Editing a minibinder against a DUF6292 domain-containing protein

The target is a DUF6292 domain-containing protein from Micromonosporaceae, possibly one domain of a longer chain. Its binding site is a surface of strands, mixing aromatic and aliphatic side chains with charged ones, bordered by largely polar loops.

Target sequence: MTTMEDLYPDGHGYHDAHGPYIDAVAKALDEAGFKTDISWSDPNDPRDGWIGFDMEQQPHRNGEPVWSYDEVGIGWSENRGWHLLCIDDRNGRDSRYVFELAIARLASPETVANAVAEQAGIDAHVASDDYPDVDFPEHTFEDDDIPFDQALAQYREPA

The binder is a 65-residue minibinder that starts as: SIEVPPLDAGDNPATRAWFRENGYEPLISIFQVDDEGDPFYLFLIASLEDPDELLVVRAPSTERR

A model of the two together, with the target as the first chain:
């Protein structure tokens, strides 16, 4: 029987465990045409991450950029999953829009990229992957949830 | 409608505890720089009383002395 101590001896690696997952999602988005400008994972409780798109390389629809905001990106929280944020904070506009993506808490990179393409209103070609598309609707950072952390661990191991 | 955290808050355990004490779960933080080059954070937070209520709030500048 796997334990949290087996996964994170002396607690080592717990707060970094989601980094490879965030990186895999960012790579899938970049390869699908949503070029990423920056991504990071934070060692917080709950664990979270951010992927910011390169707005100068954003895809186009009918000859126009798909987004007209200063910044667009997606954020992940282990407690609530993926959200797309559209941000217009420059020049005093202070407009912020949040779209919760209706996908699994720990959705595969392919699933996340498809959800972003749907939100953008384009028919992007998203590469297939072999990652499971696993939902953890009861997960919070406060409980030991071995299956959740085992699913994260799949992204740590290179091909 | 939520009061912002104290000046110089940034993204740290004290700031996240402050959100929780004020009834919000902090989900995601996003580092930003305004047109004048001054840093700030945006936080996506969820109301603890109404989890369908999501807010994006601006934290005070992390500008140092």
């Amino acid at each position: 029987m796997t334990t949290m101590e087996d996964l994170y001896p002396d607690g080592h690696g717990y707060h970094d465990a989601h980094g490879p997952y965030i990186d895999a999602v960012a790579k899938a988005l970049d390869e699908a045409g949503f070029k990423t400008d920056i991504s990071w994972s934070d060692p917080n409780d709950p664990r979270d991450g951010w992927i910011g798109f390169d707005m100068e390389q954003q895809p186009h629809r009918n000859g126009e950029p798909v987004w007209s905001y200063d910044e667009v990106g997606i954020g992940w929280s282990e407690n609530r999953g993926w959200h797309l944020l559209c941000i217009d904070d420059r020049n005093g506009r202070d407009s912020r829009y949040v779209f919760e993506l209706a996908i699994a808490r720990l959705a595969s990179p392919e699933t996340v990229a498809n959800a972003v393409a749907e939100q953008a209103g384009i028919d992007a070609h998203v590469a297939s992957d072999d990652y499971p598309d696993v939902d953890f609707p009861e997960h919070t950072f406060e409980d030991d949830d071995i299956p959740f952390d085992q699913a994260l661990a799949q992204y740590r191991e290179p091909a | 409608s939520i009061e912002v955290p104290p000046l110089d808050a940034g993204d740290n355990p004290a700031t996240r505890a402050w959100f929780r004490e004020n009834g919000y779960e902090p989900l995601i933080s996003i580092f930003q720089v305004d047109d004048e080059g001054d840093p700030f954070y945006l936080f996506l937070i969820a109301s603890l009383e109404d989890p369908d209520e999501l807010l994006v709030v601006r934290a005070p500048s992390t500008e140092r002395r």

At the outset, the binder's first strand lays Leu27, Ile28 and Ile30 against the target around Arg80, Gly75 and Trp50. Its second and third strands reach toward target Arg96, and its helix offers Arg16 to target Asp48. The structures described here, like every gain, loss and neutral effect, are computational estimates rather than measurements. Each trial edits the parent sequence, meaning the best design so far.

Trial 1 builds I28T, in the first strand, from the starting design, and the variant is predicted to be the weaker binder. The binder's isoleucine rests on target Gly75 and Trp76, whereas threonine only grazes that area. A glycine leaves room on a strand surface, and the smaller, more polar threonine probably fills it poorly. Ile28 stays.

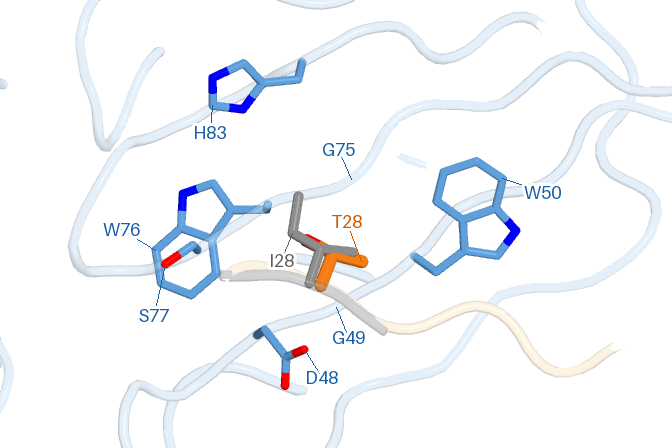
I28T, with the old side chain in gray, the new one in orange and target residues, including Trp50, Gly75 and Trp76, in blue. In every panel, a dashed line is a polar contact in that particular model; some don't hold up in repeat predictions, and the text doesn't count them.

If you make S29D in the same strand, as trial 2 does, predicted binding stays about where it was. Aspartate keeps the backbone hydrogen bond to target Asp48 and adds a hydrogen bond to Asn44, but brings its negative charge close to target Asp42 and Asp48. These effects may offset each other, and the edit is not kept.

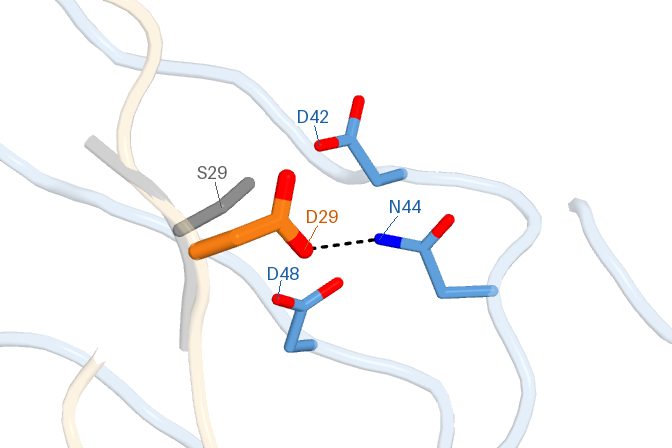
S29D beside target Asp42, Asn44 and Asp48.

After L54F in the third strand, trial 3, the binder is expected to hold the target about as tightly as the parent sequence does. The ring settles against target Arg80, His83 and Glu100, which leucine only brushes, and binder Ile30 picks up target Trp40. The added contact brings no clear benefit, so leucine remains.

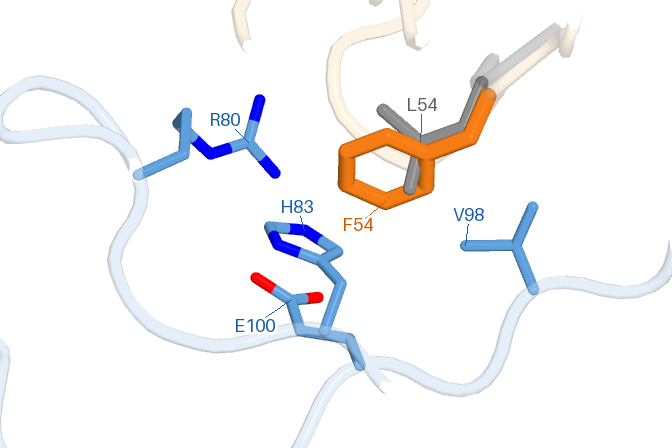
L54F among target Arg80, His83, Val98 and Glu100.

In trial 4, the loop variant D35K performs on par with the parent sequence in the predictions. Binder Asp35 lies against target Arg90 and forms a salt bridge with it, while lysine hardly reaches it. That bridge apparently contributes little, as is common for ion pairs open to water. The edit is set aside.

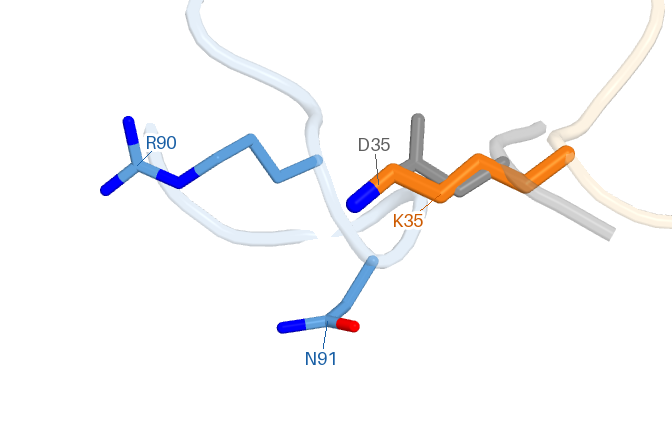
D35K near target Arg90 and Asn91.

Computed binding after L42E, the second-strand edit of trial 5, is about the same. Leucine sits against target Ile87 and Arg96. Glutamate gives up Ile87 but stays along Arg96 and pairs with its charge, and binder Arg58 gains a hydrogen bond to the backbone of target Arg90. This looks like an even trade of nonpolar for polar contact, and Leu42 is retained.

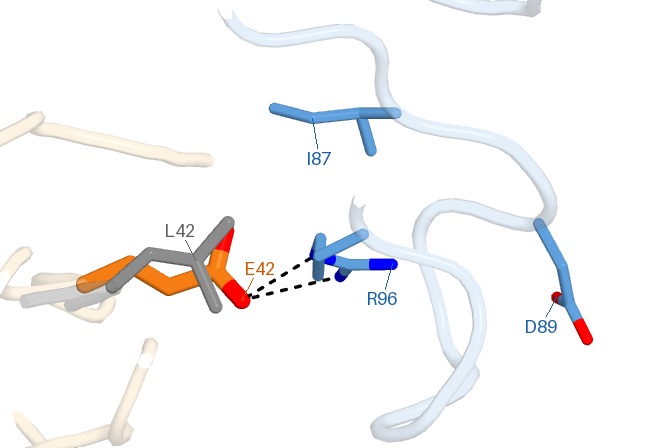
L42E with target Ile87, Asp89 and Arg96.

In trial 6, L27S in the first strand is predicted to strongly disfavor binding. Leucine spans target Ser77 and Arg80, but serine keeps only Arg80. A new contact between binder Ala46 and that arginine does not compensate. The leucine's nonpolar bulk probably helps seat this end of the strand, and the edit is dropped.

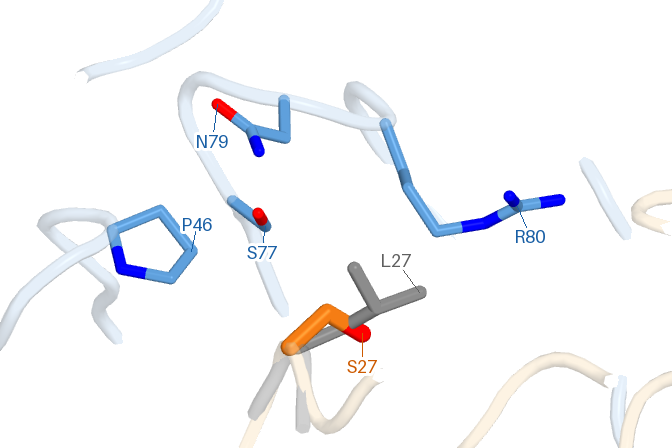
L27S alongside target Pro46, Ser77, Asn79 and Arg80.

Trial 7 builds A46E into the second strand, giving a binder predicted to be neither stronger nor weaker. Alanine scarcely meets target Arg80, while glutamate forms a salt bridge with it. The attraction may only repay the cost of stripping water from the charges. The parent sequence stands.

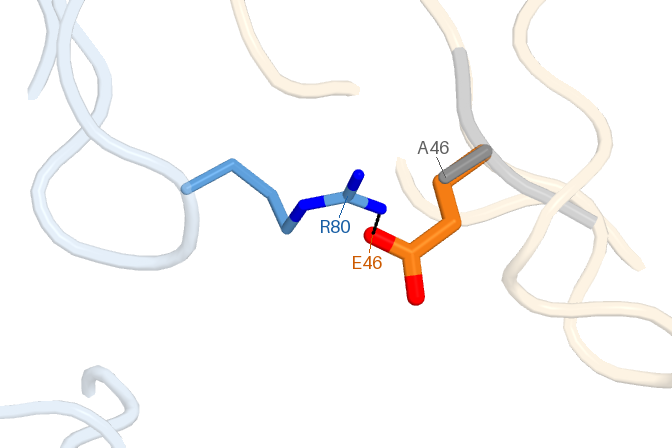
A46E next to target Arg80.

Make A14S in the helix, as in trial 8, and predicted binding goes up. Neither alanine nor serine has a lasting contact with the target. Elsewhere, close approaches between like charges disappear, binder Asp11 with target Asp42 and binder Arg58 with target Arg96. A small shift in the binder's seating could be responsible, but no direct contact explains the gain. A14S joins the parent sequence.

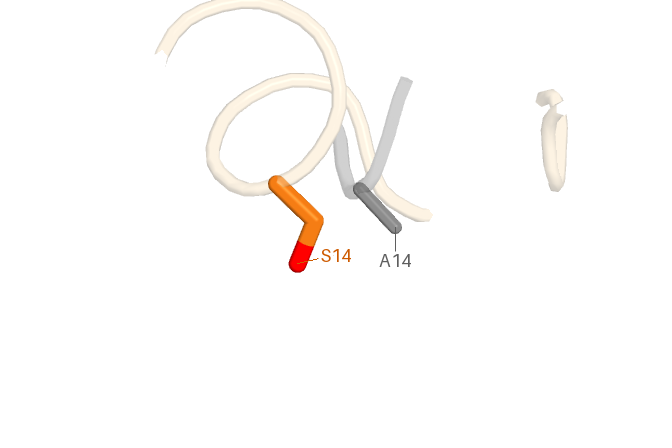
A14S on the binder, with no target residue close enough to be drawn.

After V56K in the third strand, trial 9, the modelled binder holds on more loosely than the new parent sequence. In that parent, Val56 rests on target Leu85 and Arg96 and makes a backbone hydrogen bond to Arg96. Lysine exchanges all this for contact with Ser95, and binder Leu42 also loses Arg96. A long, positive side chain seems ill suited to a spot between a leucine and an arginine, so valine stays.

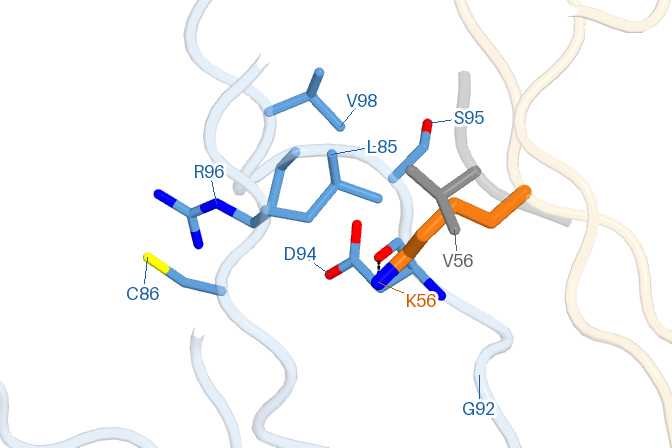
V56K with nearby target residues, including Leu85, Ser95, Arg96 and Val98.

The first-strand variant of trial 10, S29A, is computed to perform about as well as the parent sequence. The serine's hydrogen bond to target Asn44 goes, while the backbone bond to Asp48 survives. Serine, aspartate and alanine all keep that bond and fare alike, suggesting that the main chain matters most here. The edit is not carried forward.

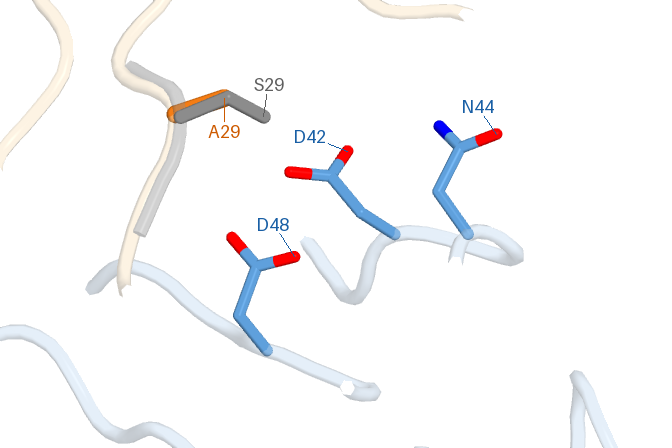
S29A facing target Asp42, Asn44 and Asp48.

Predicted binding after A46R, in the second strand, is far weaker in trial 11. Alanine lies just within reach of target Arg80, but the variant cannot be placed reliably on the target, so its contacts are unknown. Since glutamate is tolerated here, repulsion from Arg80, perhaps with crowding, is a reasonable guess. Ala46 is kept.

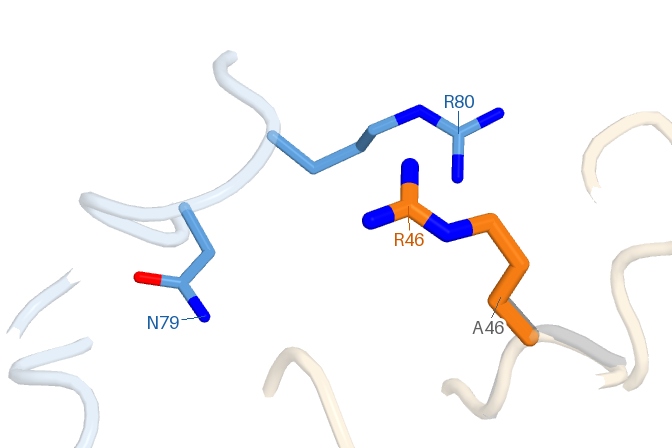
A46R laid onto the earlier design's pose, beside target Asn79 and Arg80.

In trial 12, F40N in the second strand has a neutral influence on computed binding. Phenylalanine only skims target Arg90, and asparagine finds no regular partner. Binder Arg58 gains a salt bridge to target Asp89 but also nears the positive Arg96. The ring appears dispensable in this parent sequence, though removing it gains nothing and it stays.

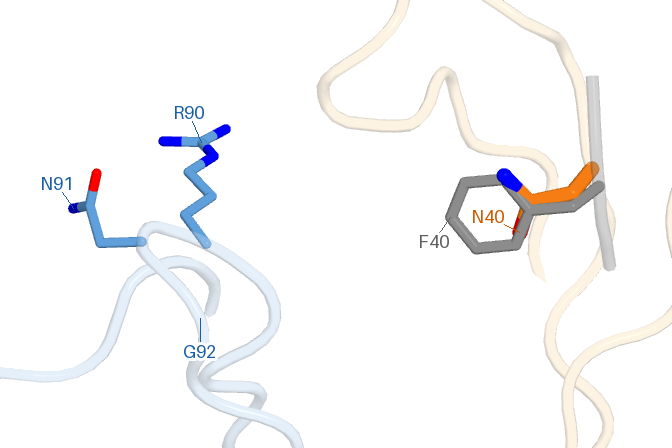
F40N near target Arg90, Asn91 and Gly92.

Trial 13 builds I28F into the first strand, and this variant is the weaker binder by prediction. Isoleucine now covers target Gly75, Trp76 and Ser77, whereas the ring meets Asp48, Trp50, Gly75 and His83. Despite some new packing nearby, the backbone hydrogen bonds from binder Leu27 to target Ser77 and from binder Ser29 to target Asp48 are lost. The ring probably props the strand away, where threonine underfills the same space. Isoleucine is retained.

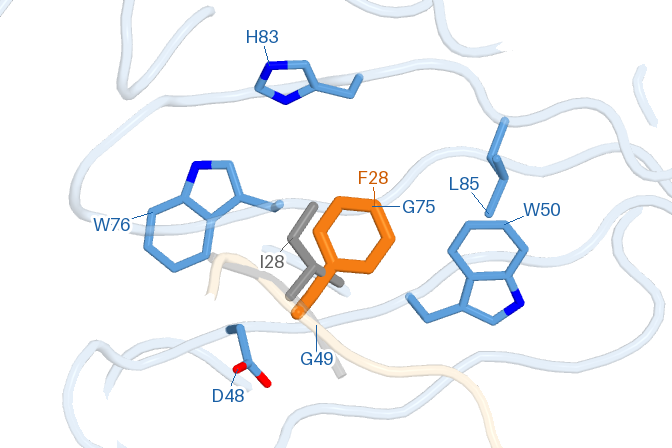
I28F among target residues including Asp48, Trp50, Gly75 and His83.

If you make L27H one position earlier, as in trial 14, expected binding falls sharply. Histidine still lies against target Arg80, but the backbone hydrogen bond to Ser77 is gone, and the like-charge approaches at binder Asp11 and Arg58 return. With both a small and a large polar replacement losing Ser77, leucine's shape and nonpolar character seem to matter beyond size alone. The edit is discarded.

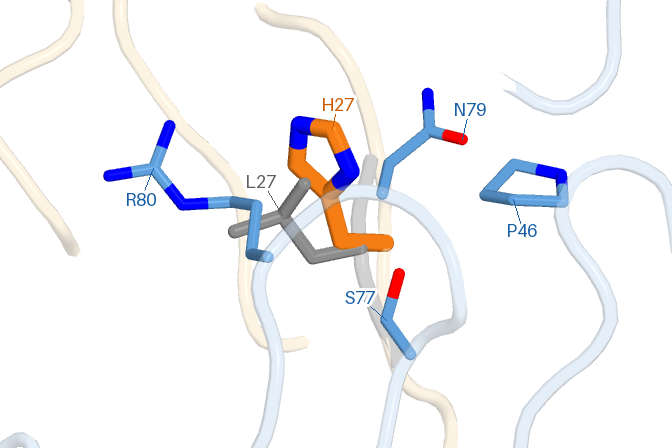
L27H with target Pro46, Ser77, Asn79 and Arg80.

After L42P in the second strand, trial 15, the binder is predicted to grip far more loosely than the parent sequence. Leucine's contacts with target Ile87 and Arg96 vanish, and proline forms no stable ones of its own. Proline lacks an amide hydrogen and fits strands poorly, so backbone distortion could explain why it fares so much worse than glutamate. Leu42 remains.

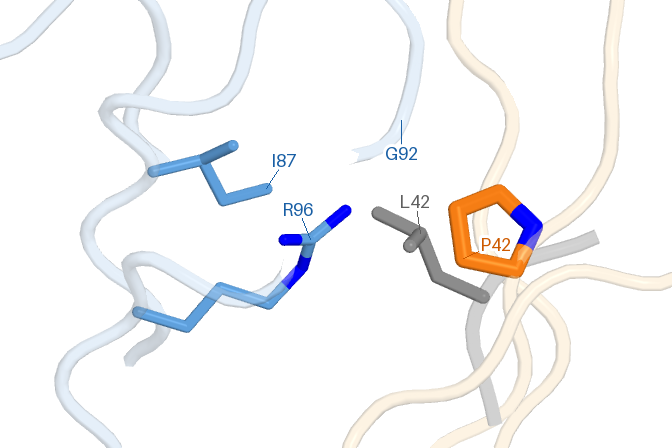
L42P beside target Ile87, Gly92 and Arg96.

In trial 16, the second-strand variant F40Y comes out level with the parent sequence in computed binding. Where phenylalanine merely brushes target Arg90, tyrosine hydrogen bonds to Asp89, while binder Asp11 again approaches target Asp42. Neither shrinking nor extending this side chain makes a clear difference, and Phe40 is left in place.

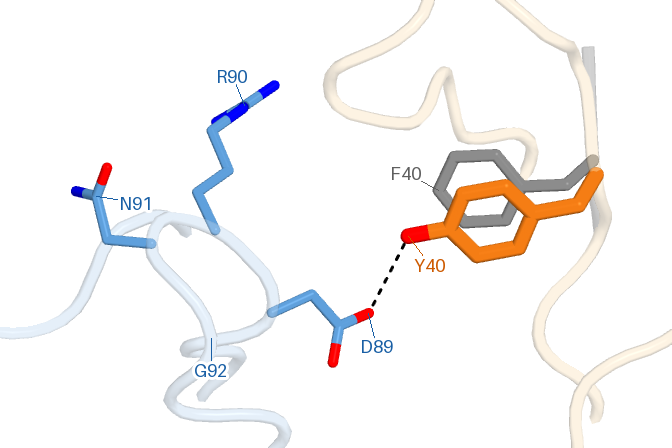
F40Y alongside target Asp89, Arg90, Asn91 and Gly92.

Modelled binding after T15L, the helix edit of trial 17, is stronger. Neither threonine nor leucine keeps in contact with the target, although binder Val56 gains packing against target Val98. Leucine suits a helix better than the beta-branched threonine and may steady the binder's fold, but the contacts do not establish this. T15L is carried forward with A14S.

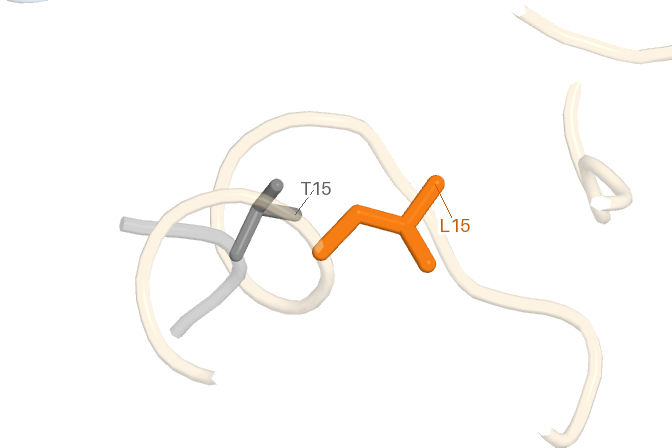
T15L on the binder, with no target residue near enough to show.

In trial 18, N12S in the helix has no clear influence on predicted binding. Serine hydrogen bonds to target Asn44, which asparagine only grazes. Binder Gln32 gains a hydrogen bond to target Glu71, and binder Val56 gains a backbone bond to target Arg96 while losing Val98. The new hydrogen bonds bring no net advantage, and the edit is not adopted.

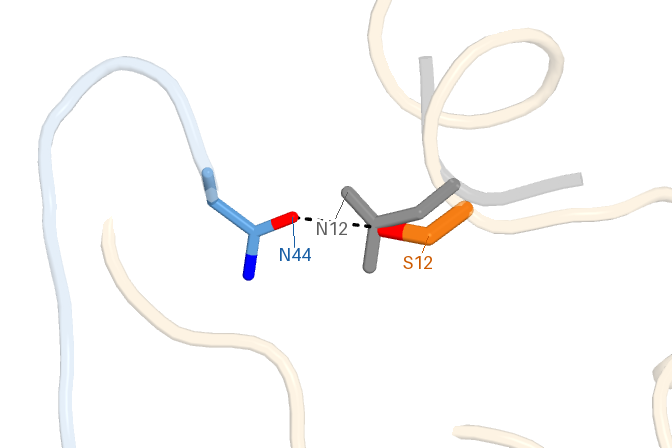
N12S next to target Asn44.

Trial 19 builds Q32N into the first strand of the parent sequence, and the variant is predicted to be the stronger binder. Glutamine makes only marginal contact with target Glu71 in this parent, whereas the shorter asparagine hydrogen bonds to it. Binder Asp34 now rests on target Asn91 and forms a salt bridge with Arg93, and binder Asp35 adds a backbone hydrogen bond to Asn91. Binder Ser29 loses a hydrogen bond to target Asp48 but keeps its backbone bond. The shorter amide may let this end of the strand settle against the target's loop. The edit is kept.

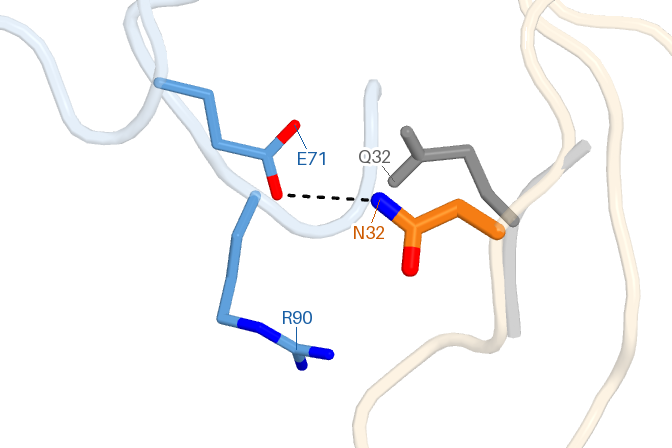
Q32N with target Glu71 and Arg90.

The best design overall combines A14S, T15L and Q32N, and is predicted to bind far better than the start, with a confidently modelled interface.

Final sequence: SIEVPPLDAGDNPSLRAWFRENGYEPLISIFNVDDEGDPFYLFLIASLEDPDELLVVRAPSTERR

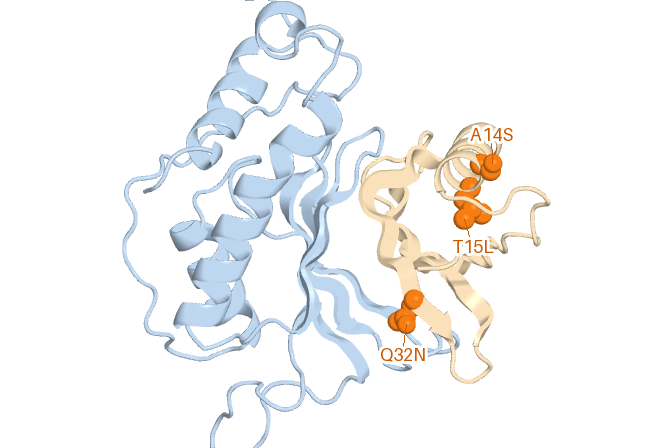
The whole final complex, with the target in pale blue, the binder in pale orange and the side chains that differ from the start as orange spheres.

For this target, the predictions favor a first strand that lies close enough for backbone hydrogen bonds to target Ser77 and Asp48. Of the residues tried, binder position 27 does best with leucine against target Arg80, and position 28 with isoleucine over Gly75, while the side chain at 29 can vary. A short amide at binder position 32 suits target Glu71 and comes with closer engagement of the loop around Asn91. On the other strands, binder position 56 favors valine over lysine against target Leu85, Arg96 and Val98, and position 42 accepts leucine or glutamate along Arg96. In the binder's helix, Ser14 and Leu15 help, apparently indirectly.

The predictions argue against polar replacements at binder position 27, a smaller polar or bulky aromatic residue at 28, proline at 42, and long positive side chains at 46 or 56, near the target's arginines. Extra salt bridges or hydrogen bonds around the edge often change little, so the computed preference is first for well-fitted aliphatic side chains that preserve the backbone contacts.